Side-chain substitutions in a minibinder against the PHLPP1 PH domain

The target was the pleckstrin homology (PH) domain of human PH domain leucine-rich repeat-containing protein phosphatase 1, or PHLPP1. The binding site lay across a group of beta strands and their neighbouring loops.

Target sequence: RIQLSGMYNVRKGKMQLPVNRWTRRQVILCGTCLIVSSVKDSLTGKMHVLPLIGGKVEEVKKHQHCLAFSSSGPQSQTYYICFDTFTEYLRWLRQVSKVAS

Starting minibinder, 82 residues: QDLESLPPAIQRMARAFFRRQMRRERRRARRSGGGRRAARRRIRRFRLAFRKLVRLAAQMVGLGAPPSAEMLIDLLAFMMSQ

The target's strands offered a largely hydrophobic surface that included I28, C30, I35, M47, V49 and P51, bordered by R1 and I2 at the start of the chain and by a loop carrying S42, L43 and G45. The binder met this surface with its second and third helices. All structures and binding effects described here came from computation, not from measurement. Each step was made on the best design so far, called the current lead, and compared with it.

The first step was L75G, and with it included the binder was predicted to fall far behind the starting design. Binder L75, in helix 3, had rested against target I2 and C30, whereas the glycine variant could not be placed reliably on the target. Glycine has no side chain to pack and tends to loosen helices, and either effect could have contributed.

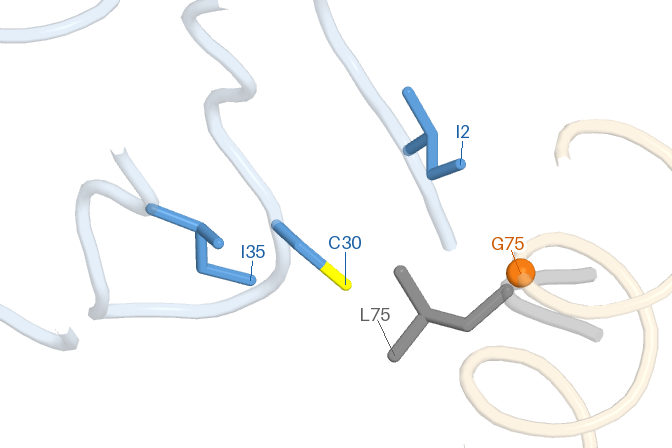
Binder substitution L75G beside target I2, C30 and I35, with the old side chain in gray, the new one in orange and target residues in blue. The close-ups each come from a single predicted structure, whose polar contacts are dashed; the text counts only contacts that most of the models share.

Q59Y seemed to leave predicted affinity lower. From helix 2, the glutamine had hydrogen-bonded to the backbone of target M47 and V49 while also leaning on V49. With tyrosine the bound arrangement became uncertain, perhaps because a rigid ring could not fit where the slender amide had reached the strand.

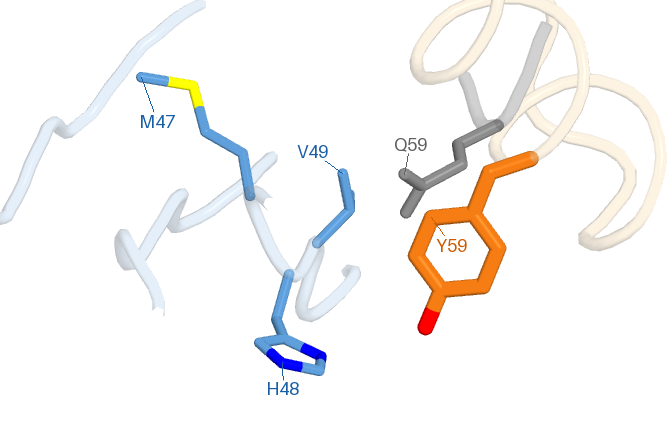
Binder Q59Y with target M47, H48 and V49.

The pair K52L/Q59H was a loss for computed binding. Binder K52, also in helix 2, had donated hydrogen bonds to the backbone of target S42, L43 and G45 and lain against L43 and M47. Leucine cannot make those bonds, and histidine may not have reproduced those of Q59. No dependable complex emerged, and the loss could not be assigned to either substitution alone.

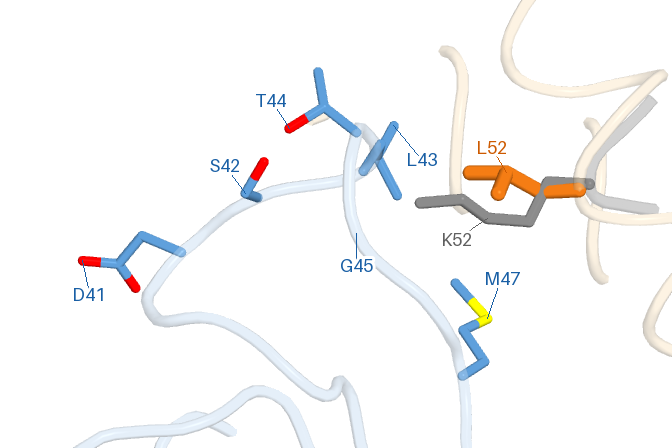
Binder K52L with target D41, S42, L43, T44, G45 and M47.

With D74I, modelled binding worsened. The aspartate in helix 3 had only grazed target R1 and I2, yet the variant had no well-defined binding mode. So faint a contact explained little, although a negative charge near the target's arginine may have been useful.

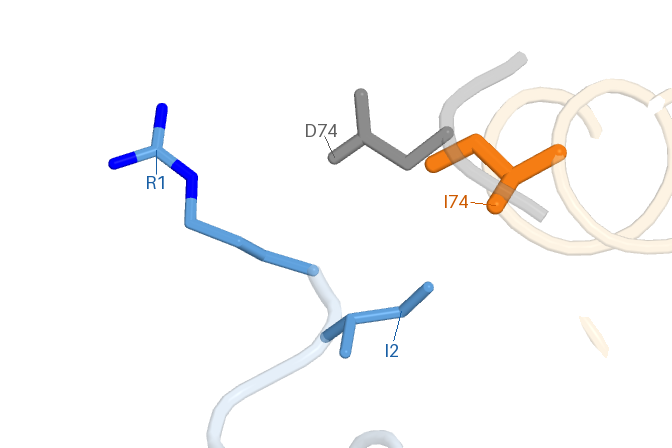
Binder D74I with target R1 and I2.

As long as it carried L56Y, the binder was expected to underperform the current lead. The leucine in helix 2 had nestled among target I35, M47 and V49, and the tyrosine variant gave no trustworthy fit. A larger ring with a polar tip probably suited this nonpolar patch poorly.

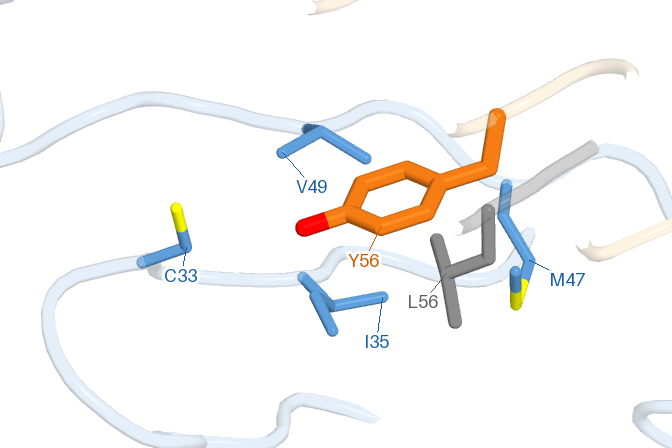
Binder L56Y with target C33, I35, M47 and V49.

Q82T appeared to leave computed affinity where it was. The binder's last residue gave up its contact with target S42 and only brushed D41, suggesting that this end of the chain contributed little. The starting design remained the current lead.

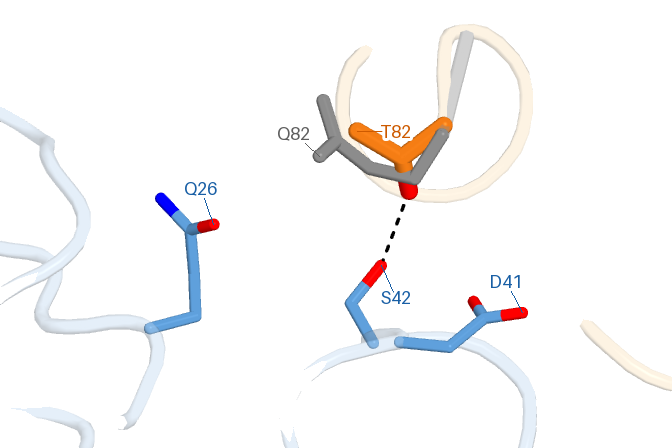
Binder Q82T with target Q26, D41 and S42.

M71D was a large gain for predicted binding. The methionine in helix 3 had touched target C30, and aspartate kept that contact while adding a hydrogen bond to the backbone of target R1. Binder D74 also gained a bond to the backbone of target I2, and binder M60 reached target C33, although target V49 lost its packing with binder L56 and its hydrogen bond from Q59. A short acidic side chain plausibly helped anchor helix 3 at the positively charged start of the target chain. This variant became the current lead.

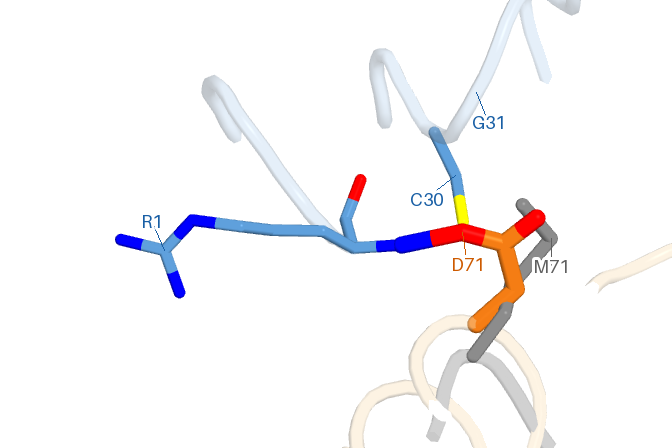
Binder M71D with target R1, C30 and G31.

Predicted binding held with F78E. In helix 3, the phenylalanine had covered target I2, Q26 and I28, while glutamate still touched I2 and I28 and hydrogen-bonded to S5. Binder L75 picked up target I28, and binder D74 lost contact with target R1. The new polar bond may have offset the missing ring, but the substitution was not kept.

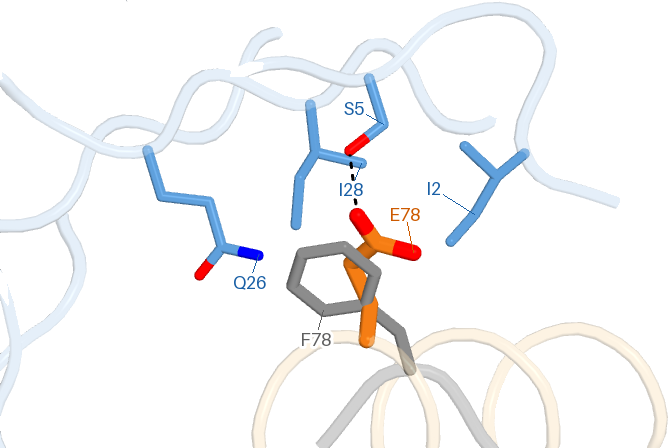
Binder F78E with target I2, S5, Q26 and I28.

With F46L/K52Q included, the binder was predicted to outbind the current lead. Position 46 in helix 2 had no lasting contact with the target as either residue. Binder K52 had by then been touching only target M47, whereas glutamine hydrogen-bonded to the backbone of S42 and G45 and lay against L43. Binder Q59 also regained its bond to the backbone of target V49. The amide offered a plausible explanation, but neither substitution was tested alone. Both were carried forward.

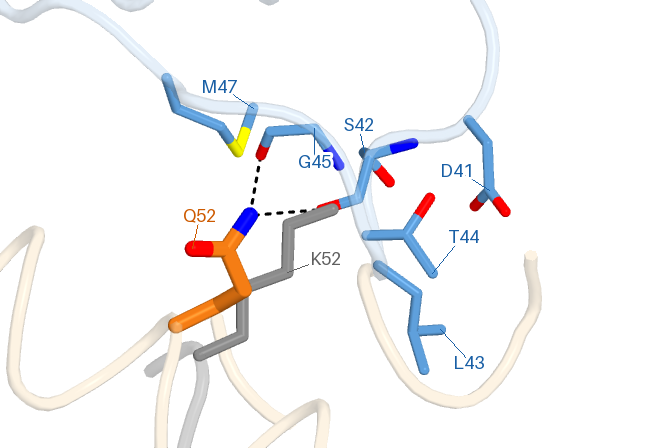
Binder K52Q with target D41, S42, L43, T44, G45 and M47.

D71E seemed to lower modelled affinity. Glutamate preserved the charge and the contact with target C30 but lost the hydrogen bond to the backbone of R1. Since the longer methionine had also lacked this bond, the position apparently depended on the short reach of aspartate, and charge alone was not enough.

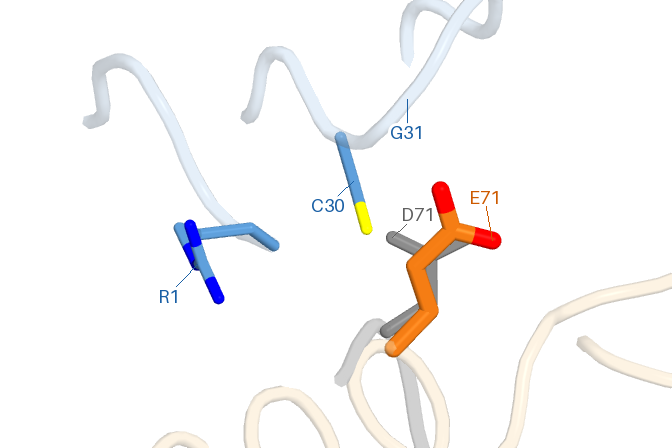
Binder D71E with target R1, C30 and G31.

F17A was a gain for computed binding. Neither residue at this helix 1 position made steady contact with the target. Elsewhere, binder Q52 shifted its packing from target L43 to M47, and binder M79 came to rest on L43. Removing a bulky ring may have let the helices settle differently, though the contacts did not establish a cause. F17A joined the current lead.

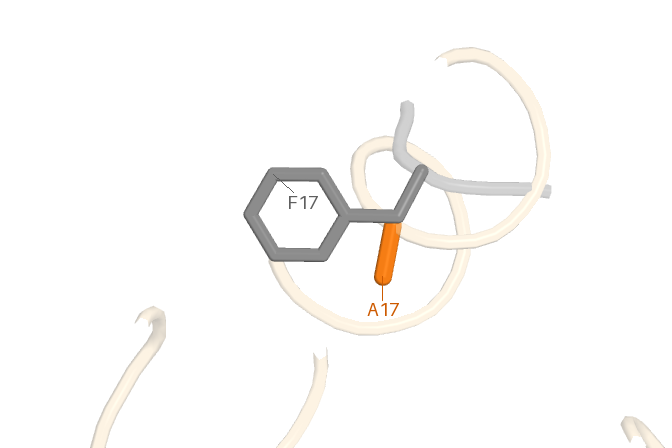
Binder F17A, with no target residue near enough to be drawn.

With Q59S, modelled binding held. Serine still touched target V49 but lacked the backbone hydrogen bonds to M47 and V49. Binder Q52 moved back from target M47 to L43, binder M60 moved from target I35 to C33, and binder M79 let go of L43. Set beside the tyrosine result on an earlier lead, this suggested that position 59 tolerated losing its bonds better than gaining bulk. Glutamine stayed.

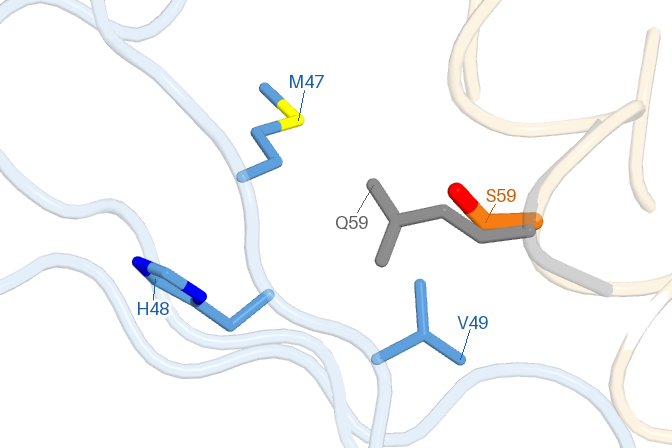
Binder Q59S with target M47, H48 and V49.

A binder carrying G62S was expected to track the current lead closely. Neither glycine nor serine at this helix 2 position engaged the target consistently, so the added hydroxyl had no evident partner there.

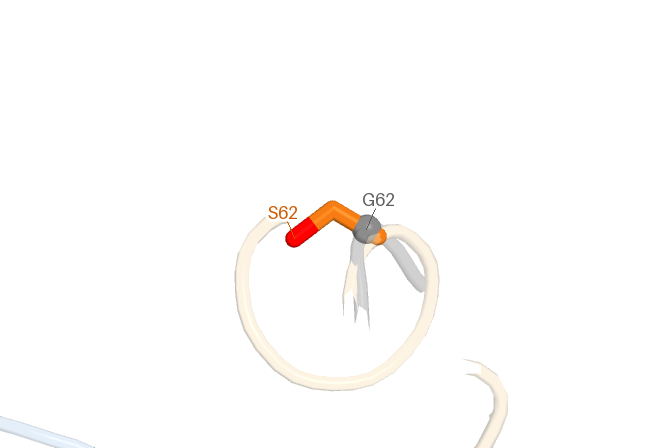
Binder G62S, with no target residue near enough to be drawn.

M60E appeared to leave predicted affinity lower. The methionine in helix 2 had spanned target I35 and V49, and glutamate retained only V49. Besides the lost packing, drawing a charged group out of water onto a hydrophobic surface was probably costly.

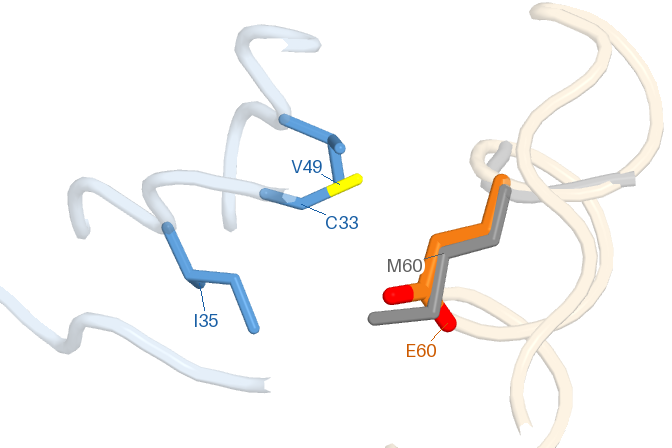
Binder M60E with target C33, I35 and V49.

R45Y was binding-neutral in the predictions. The arginine in helix 2 had leaned on target L43, while tyrosine found no stable partner, which suggested that the contact was dispensable.

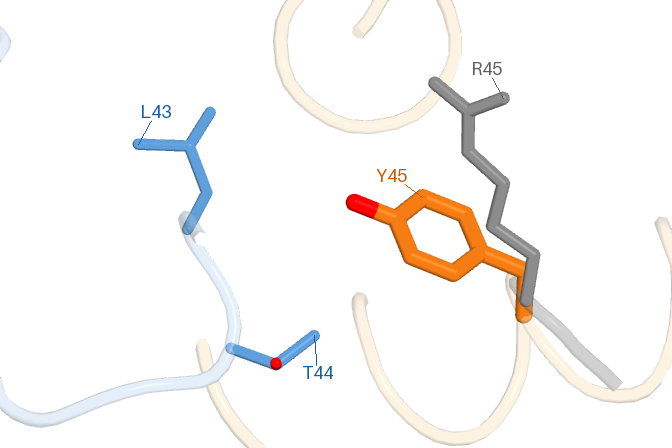
Binder R45Y with target L43 and T44.

Computed binding with R45I held as well. Isoleucine kept the contact with target L43, while binder Q52 traded target M47 for L43 and binder M79 lost L43. Three quite different side chains thus fared alike at position 45, and arginine was retained.

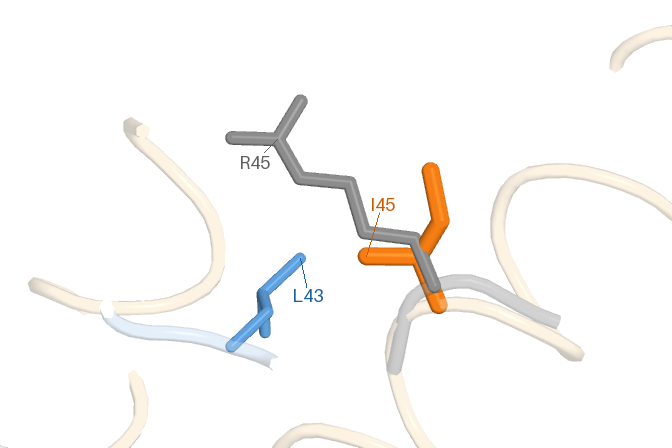
Binder R45I with target L43.

With A65Y in place, the binder was predicted to keep level with the current lead. The alanine, in the loop between helices 2 and 3, had skimmed target T32 and C33, and tyrosine reached over to P51 and I53. The extra packing brought no clear benefit, for reasons the contacts did not reveal.

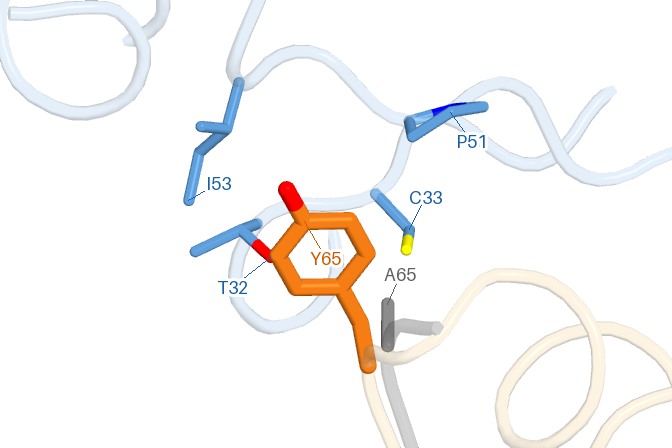
Binder A65Y with target T32, C33, P51 and I53.

A38R/D74E seemed to leave expected affinity unchanged. Position 38 in helix 2 had no persistent target contact before or after. At position 74, glutamate reproduced the packing of aspartate against target R1 and I2 and its hydrogen bond to the I2 backbone. Unlike position 71, this site appeared to accept either acid. The pair was not adopted.

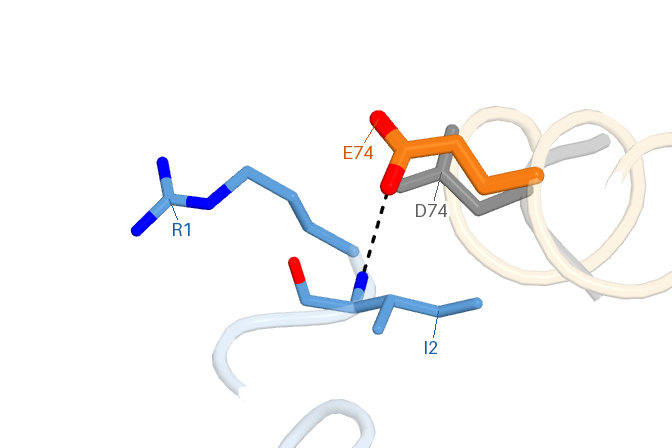
Binder D74E with target R1 and I2.

The best design overall carried F17A/F46L/K52Q/M71D. It had a confidently modelled interface and was predicted to bind far better than the starting design.

Final sequence: QDLESLPPAIQRMARAAFRRQMRRERRRARRSGGGRRAARRRIRRLRLAFRQLVRLAAQMVGLGAPPSAEDLIDLLAFMMSQ

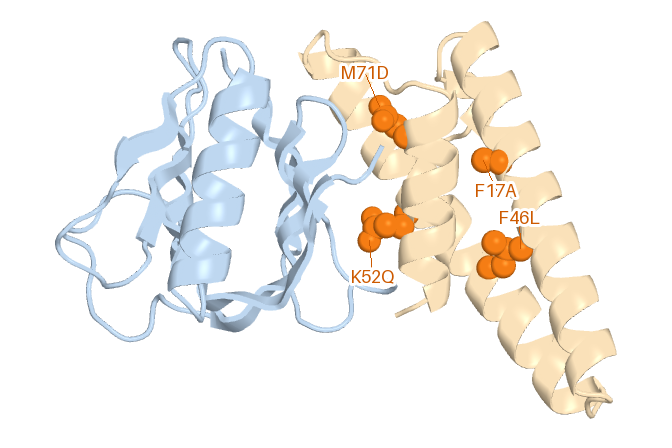
The whole final complex, with the target in pale blue, the binder in pale orange and the side chains that differ from the start as orange spheres.

Taken together, the predictions favored a hydrophobic centre with polar side chains bonding to the target's backbone around it. Binder L56, M60 and L63 covered the target patch of I35, M47, V49 and P51, although L63 was never varied, and binder L75 lay against target I2, C30 and I35. At the start of the target chain, the preference was for aspartate at binder position 71 and for either acid at 74. Glutamine at binder position 52, tested alongside leucine at 46, suited the target loop around S42 and G45, while position 59 accepted glutamine or serine. Away from the interface, alanine was favored over phenylalanine at 17.

Binder positions 45, 62, 65, 78 and 82 tolerated the alternatives tried without a predicted gain. The predictions argued against glycine at 75, tyrosine at 56 or 59, glutamate at 60, a longer side chain at 71, isoleucine at 74, and the pairing of leucine at 52 with histidine at 59.